User: How can a binder grip a surface where small nonpolar side chains lie among charges and exposed backbone? My target is a DUF2795 domain-containing protein from Paraburkholderia.

Target sequence: MAIVRIALKTQEKTHMSQHPAHSQDQRHPGQPNPADIQKALAGIDYPTTREKLAAKARQNHANTDIVDLIERLPDHNYDSPAAVSKQISRTQ

Starting minibinder: SYFEELLKGLSPETQEAGKLFLDQYQQAIGKPIENEKILETFVEKLKPYDRAINGGSSSSSNGKSPNELFVDAVDAFDKAVKADQ

Here is the predicted structure of the unmutated complex.
Amino acid sequence: MAIVRIALKTQEKTHMSQHPAHSQDQRHPGQPNPADIQKALAGIDYPTTREKLAAKARQNHANTDIVDLIERLPDHNYDSPAAVSKQISRTQ
Amino acid sequence: SYFEELLKGLSPETQEAGKLFLDQYQQAIGKPIENEKILETFVEKLKPYDRAINGGSSSSSNGKSPNELFVDAVDAFDKAVKADQ
């Protein structure tokens, strides 16, 4: 009965957490997906500005691609998450 | 919730994106969105996005990326909410 414990020793401390997590290629490389953008901006109080959006994204530990995208937005007053999403689409 | 029931049948990624967006939208306007038709239409508009990210959908919109399809749904939702106010 001692031969079935192999599954407990799972270990391949490889680079799996860095490379496989970033290599989804079904979509354009370098375009953050909508759920990640929404997570980056969670907790924003609207209306807001580009500076506040970028600060929130950093507080939420967003990927640098998301922070860079936010920093390329026009410096507007943004009245809602929909307004931000529309401008992100135009900026990508 | 009713919105979560409407999302069933879509991929987990689409359900998460839709729920996160609705929660943040409601927080931004300070009140829940209770109009069932608005919620139903939002979910219908998310279906092209869902098909595009699953790779097997042949009905995704030509020339639009998944991110553009998501924003089309969000834009239509925002317009519907504003028209209902």

Advisor: It has to cover nonpolar patches while giving partners to any polar groups it buries. Here, binder helix 2 lies against target Ala35, Gln38, Lys39 and Pro81, while helix 4 meets target Pro34 and the stretch from Ala82 to Ser89. Binder Glu16 and Asp75 form salt bridges with target Lys39 and Lys86, respectively. All structures and binding changes here are computed, with no experimental confirmation.

User: What does p.Tyr25Phe/p.Tyr49Phe/p.Asp75Glu do to the binder?

Advisor: Predicted affinity falls below the starting design's. Phe49 still covers target Pro34, and position 25 remains marginal. The longer Glu75 touches target Lys86 but loses the salt bridge, and binder Asn67 loses its hydrogen bond to the target backbone. Those polar losses may explain the fall.

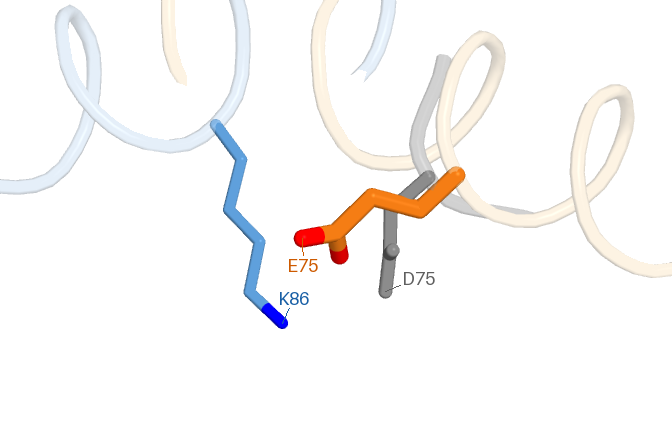
The p.Asp75Glu substitution beside target Lys86, with the old side chain gray, the new one orange and the target blue. In every panel, a dashed line is a polar contact in that particular model; the description keeps to bonds found in a majority of the models.

User: And p.Phe21Glu/p.Asp78Ser?

Advisor: This mutant comes out far behind the start in the prediction. Originally, Phe21 rests against target Gln38, Pro81 and Ala82, and Asp78 also meets that alanine. The mutant cannot be placed reliably, so a penalty for burying glutamate's charge is only a plausible explanation.

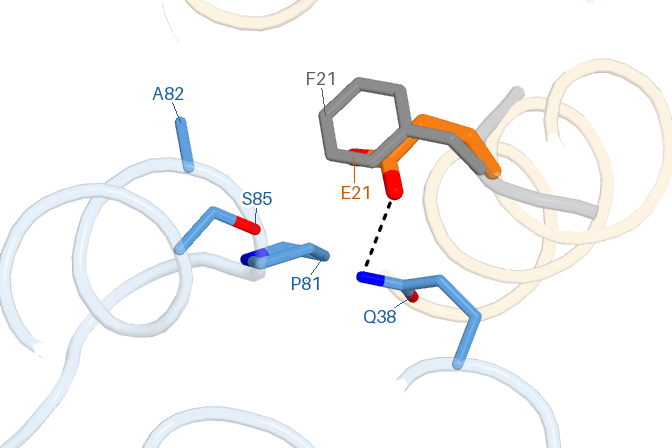
Position 21 in p.Phe21Glu, with target Gln38, Pro81, Ala82 and Ser85.

User: What about p.Gln24Tyr/p.Val74His?

Advisor: Predicted affinity falls steeply. In the starting design, Gln24 hydrogen-bonds to the backbone of target Gln38, and Val74 sits against target Ala82. Bulkier rings might crowd these spots, but the modelled arrangement is too uncertain to show their contacts.

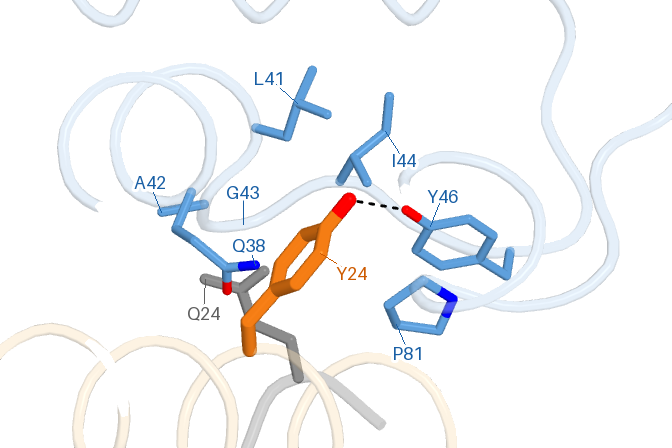
The p.Gln24Tyr substitution among target Gln38, Leu41, Ile44, Tyr46 and Pro81.

User: How does p.Ala28Gly/p.Asn67Ser fare?

Advisor: It lands far behind the start in the prediction. Gly28 gives up alanine's contact with target Tyr46 and Pro81, and glycine may also loosen helix 2. Ser67 hydrogen-bonds to target Gln92 instead of the Pro32 backbone, while binder Val74 loses target Ala82.

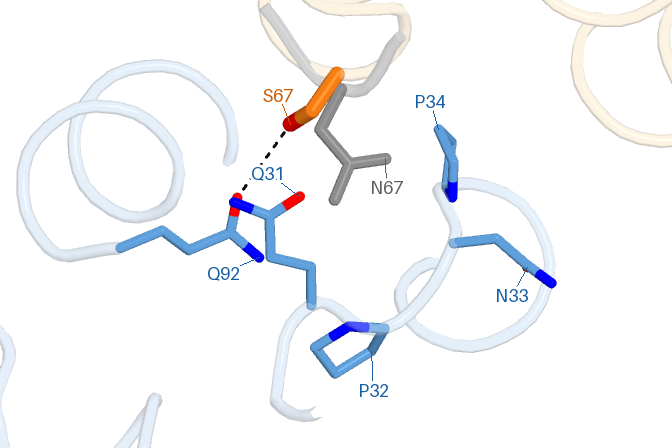
A view of p.Asn67Ser with target Pro32, Pro34 and Gln92.

User: What happens with p.Glu16Tyr/p.Pro66Gln?

Advisor: Predicted affinity falls, so the starting design stays. Tyr16 lies against target Ala35 and Lys39 but cannot replace glutamate's salt bridge to that lysine, a likely cost. Position 66 makes no persistent target contact with either side chain.

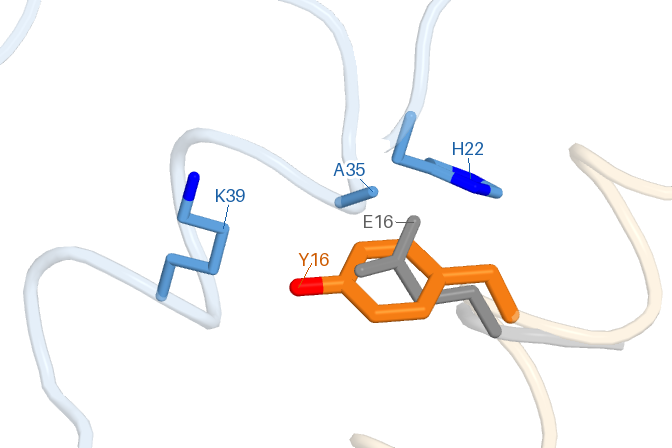
The p.Glu16Tyr substitution with target His22, Ala35 and Lys39.

User: And p.Gln27Arg/p.Asn67Phe?

Advisor: This mutant comes out ahead in the prediction and becomes the best design so far. Where Gln27 has no stable partner, Arg27 forms a salt bridge with target Asp45 and hydrogen-bonds to the backbone of Gly43 and Ile44 in the same loop. Phe67 trades a hydrogen bond for broad contact with target Pro32, Pro34, Ile37, Ile88 and Ser89, a largely nonpolar patch suited to a ring. Either substitution could supply the gain, and both carry forward.

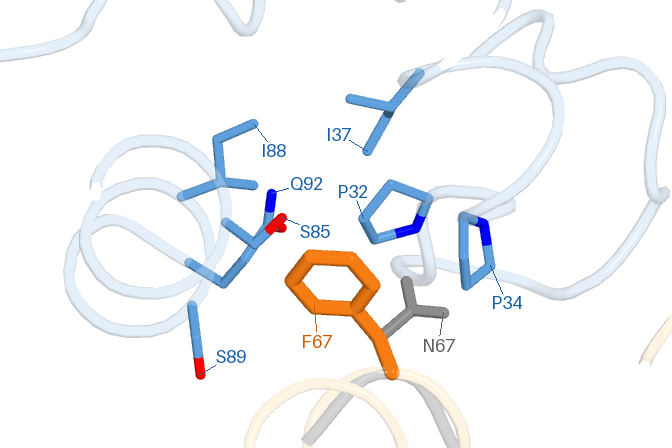
Position 67 in p.Asn67Phe, with target Pro32, Pro34, Ile37, Ile88 and Ser89.

User: From there, what does p.Ala28Tyr/p.Phe70Ile do?

Advisor: Predicted affinity falls sharply. Tyr28 keeps target Tyr46 and Ser80 and adds Pro81, while Ile70 still meets target Pro34. However, binder Phe21 loses target Pro81, and binder Glu16 and Leu20 lose target Ala35, suggesting that the larger ring may displace helix 2.

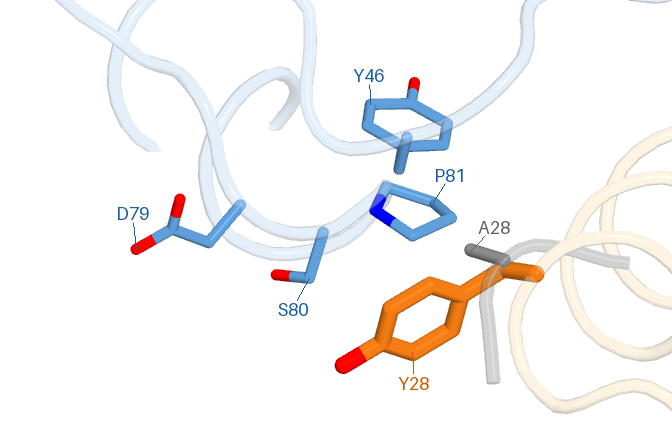
The p.Ala28Tyr substitution beside target Tyr46, Asp79, Ser80 and Pro81.

User: What about p.Arg27Asp/p.Phe67Arg?

Advisor: The prediction puts it far behind the best design so far. Asp27 loses arginine's hold on the target loop and may be repelled by Asp45 there. Arg67 retains only target Ile88 from the ring's patch and brings charge to a nonpolar surface. Either mismatch could be responsible.

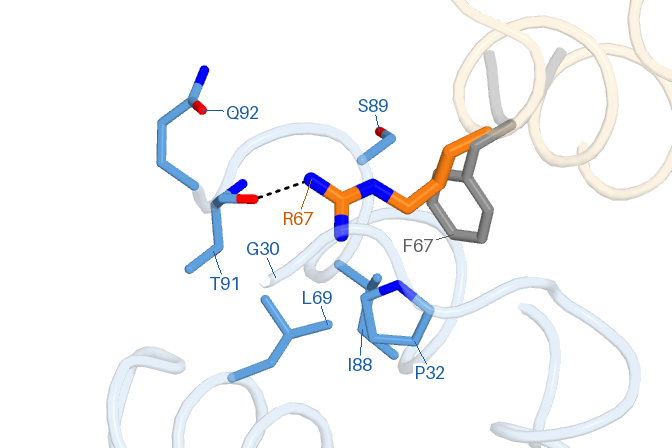
A view of p.Phe67Arg with target Pro32, Ile88, Ser89 and Gln92.

User: How does p.Phe21Ile/p.Phe70Met/p.Val71Ala compare?

Advisor: Predicted affinity rises, making this the best design so far, with all three substitutions carried forward. Ile21 keeps target Gln38 but releases Pro81 and Ala82. Met70 stays on target Pro34, and Ala71 keeps target Ser85 while leaving Lys86 and Ser89. Binder Ala17 now reaches target Gln38, and binder Leu20 shifts to target Ala42. Smaller side chains may let the helices settle more comfortably, though the contacts alone don't explain the gain.

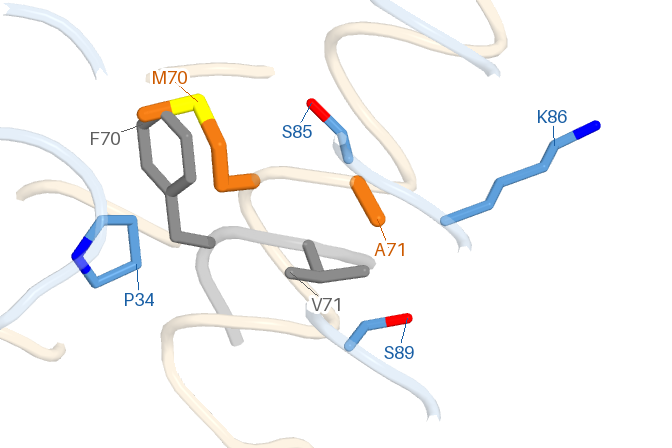
The p.Phe70Met/p.Val71Ala substitutions with target Pro34, Ser85, Lys86 and Ser89.

User: And p.Leu20Val/p.Pro66Gly?

Advisor: It comes out about level in the prediction and is not kept. The shorter Val20 still reaches target Ala42, while Gly66 only grazes target Pro34, which proline rests against. That proline contact appears dispensable here.

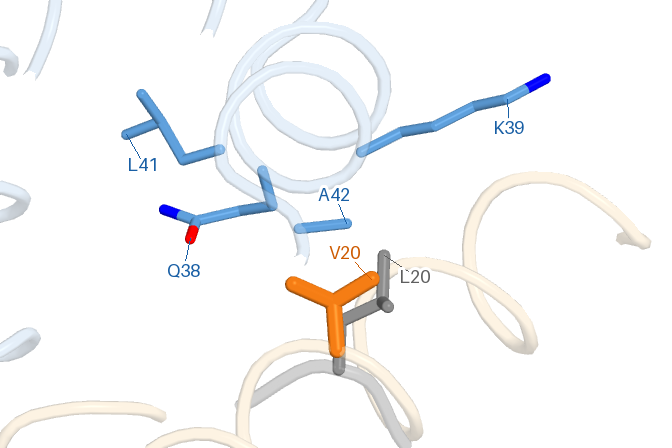
Position 20 in p.Leu20Val, with target Gln38, Lys39, Leu41 and Ala42.

User: What happens with p.Arg27Lys/p.Glu68Gln/p.Asp75Ser?

Advisor: Predicted affinity hardly moves, so the best design so far stands. Lys27 preserves the salt bridge to target Asp45 without arginine's backbone hydrogen bond, and position 68 remains peripheral. Ser75 gives up the salt bridge to target Lys86, suggesting that this pairing is not essential.

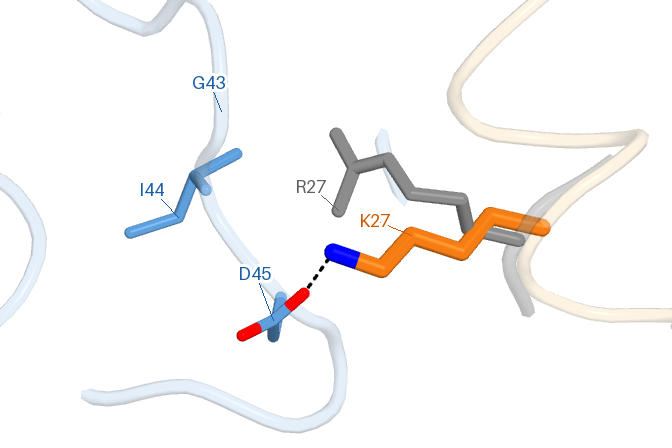
The p.Arg27Lys substitution beside target Gly43, Ile44 and Asp45.

User: What about p.Arg27Phe/p.Tyr49Leu?

Advisor: The prediction is roughly a tie, and neither substitution is kept. Phe27 merely brushes target Asp45, losing arginine's polar links. Leu49 draws back from target Pro34 and loses tyrosine's hydrogen bond to the target Ala35 backbone. The contacts don't explain why these losses cost so little.

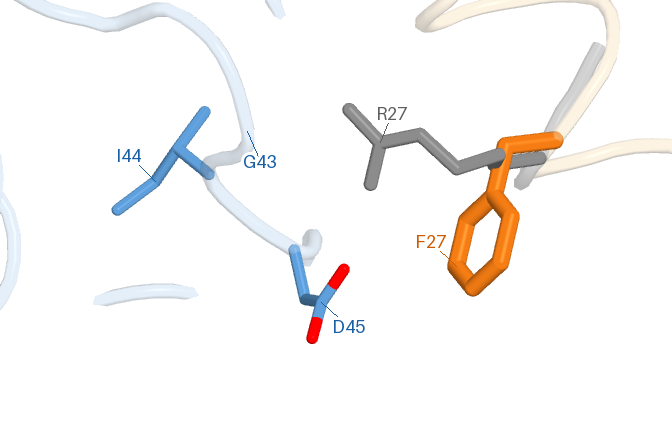
A view of p.Arg27Phe with target Gly43, Ile44 and Asp45.

User: How does p.Glu13Asn/p.Ala17Met/p.Tyr25His fare?

Advisor: It comes out behind in the prediction. Position 13 stays at the fringe, and Met17 adds target Pro34 to alanine's contacts with target Ala35 and Gln38. His25 keeps target Pro81 but lacks the hydrogen bond that Tyr25 now makes to the target Ala82 backbone. Histidine's shorter reach may be the cost, though crowding by methionine is also possible.

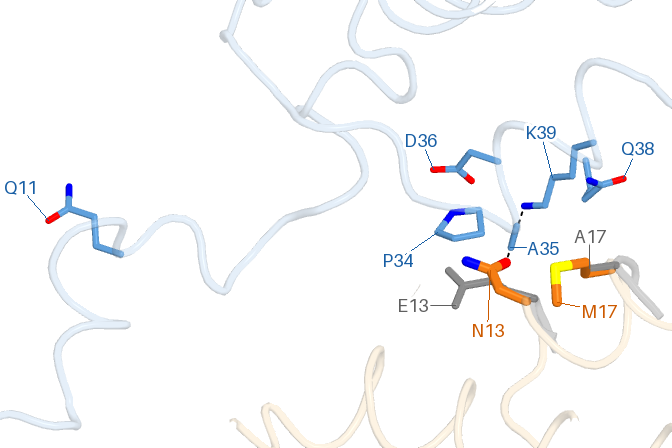
The p.Glu13Asn/p.Ala17Met substitutions with target Pro34, Ala35, Gln38 and Lys39.

User: And p.Lys8Ser/p.Leu20Ile/p.Phe67Asn?

Advisor: Predicted affinity is about unchanged, and the mutant is set aside. Binder position 8 lies in a loop without lasting target contact. Asn67 loses target Ile37 and Ile88, among others, but keeps Pro34, Ser89 and Gln92. Ile20 adds target Gln38 and Lys39, and new hydrogen bonds appear elsewhere, which may offset losing the ring.

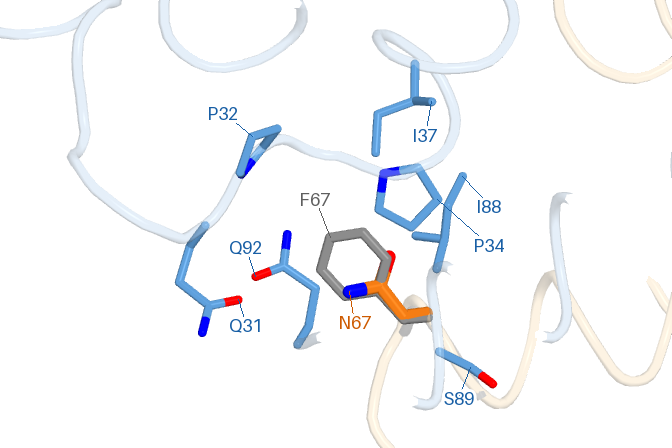
Position 67 in p.Phe67Asn, with target Pro34, Ile37, Ile88, Ser89 and Gln92.

User: What does p.Tyr25Glu/p.Asp75Glu do?

Advisor: Predicted affinity falls. Glu25 still meets target Pro81 but loses the hydrogen bond to target Ala82, and Glu75 loses the salt bridge to target Lys86. Since the Ser75 mutant tolerates losing that bridge, the likelier causes are the missing tyrosine or a poor fit of glutamate itself.

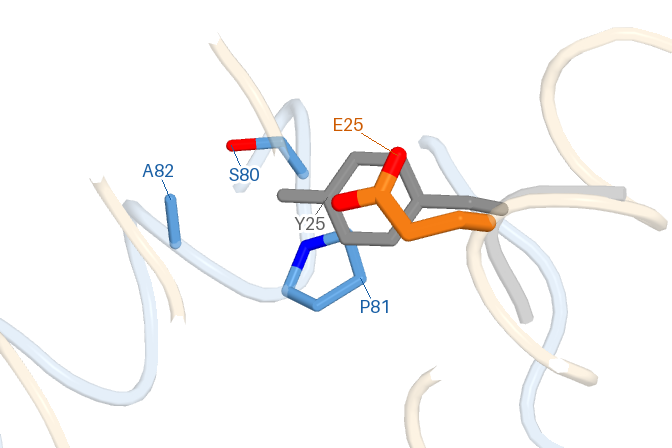
The p.Tyr25Glu substitution beside target Ser80, Pro81 and Ala82.

User: What about p.Arg27Val/p.Glu68Asp?

Advisor: It runs about even with the best design so far in the prediction and is not adopted. Val27 loses arginine's links to the target loop, while Asp68 turns a glancing contact with target Ser89 into a hydrogen bond. Binder Gln24 also bonds to the target Leu41 backbone, so gains may balance losses.

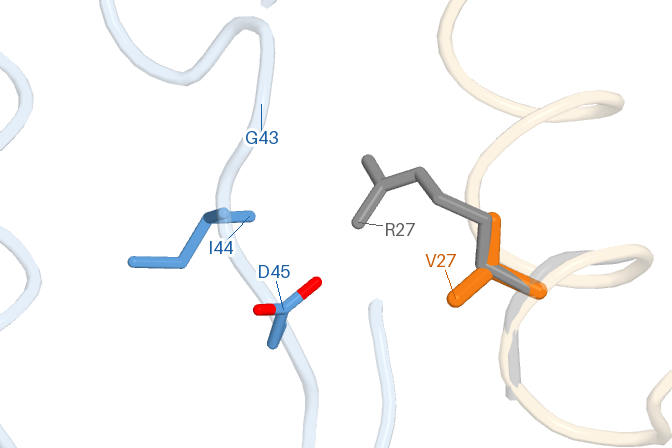
A view of p.Arg27Val with target Gly43, Ile44 and Asp45.

User: Which design is best overall?

Advisor: The one carrying p.Phe21Ile/p.Gln27Arg/p.Asn67Phe/p.Phe70Met/p.Val71Ala, which comes out far ahead of the start in the prediction, with a confidently modelled interface.

Its sequence: SYFEELLKGLSPETQEAGKLILDQYQRAIGKPIENEKILETFVEKLKPYDRAINGGSSSSSNGKSPFELMADAVDAFDKAVKADQ

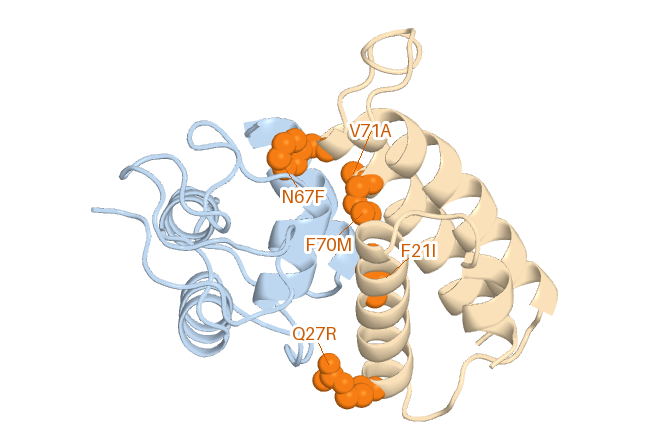
The whole final complex, with the target pale blue, the binder pale orange and side chains that differ from the start as orange spheres.

User: So what does this target want from a binder?

Advisor: The predictions favor modestly sized nonpolar side chains against the target's helices: binder Ile21, Met70 and Ala71, as a set, facing target Gln38, Pro34 and Ser85. They also favor Arg27 by the target's Asp45 loop together with Phe67 on its Ile37 and Ile88 patch, although each is replaceable in some combinations.

Keeping binder Tyr25 against target Pro81 and Ala82 looks preferable, as does a small Ala28, since every mutant altering either falls behind. The predictions disfavor mutants with acidic residues at binder positions 21, 25 or 27, arginine at 67, glutamate at 75, or rings at 16, 24 and 74. Because every substitution comes with others, these preferences remain inferences about individual positions.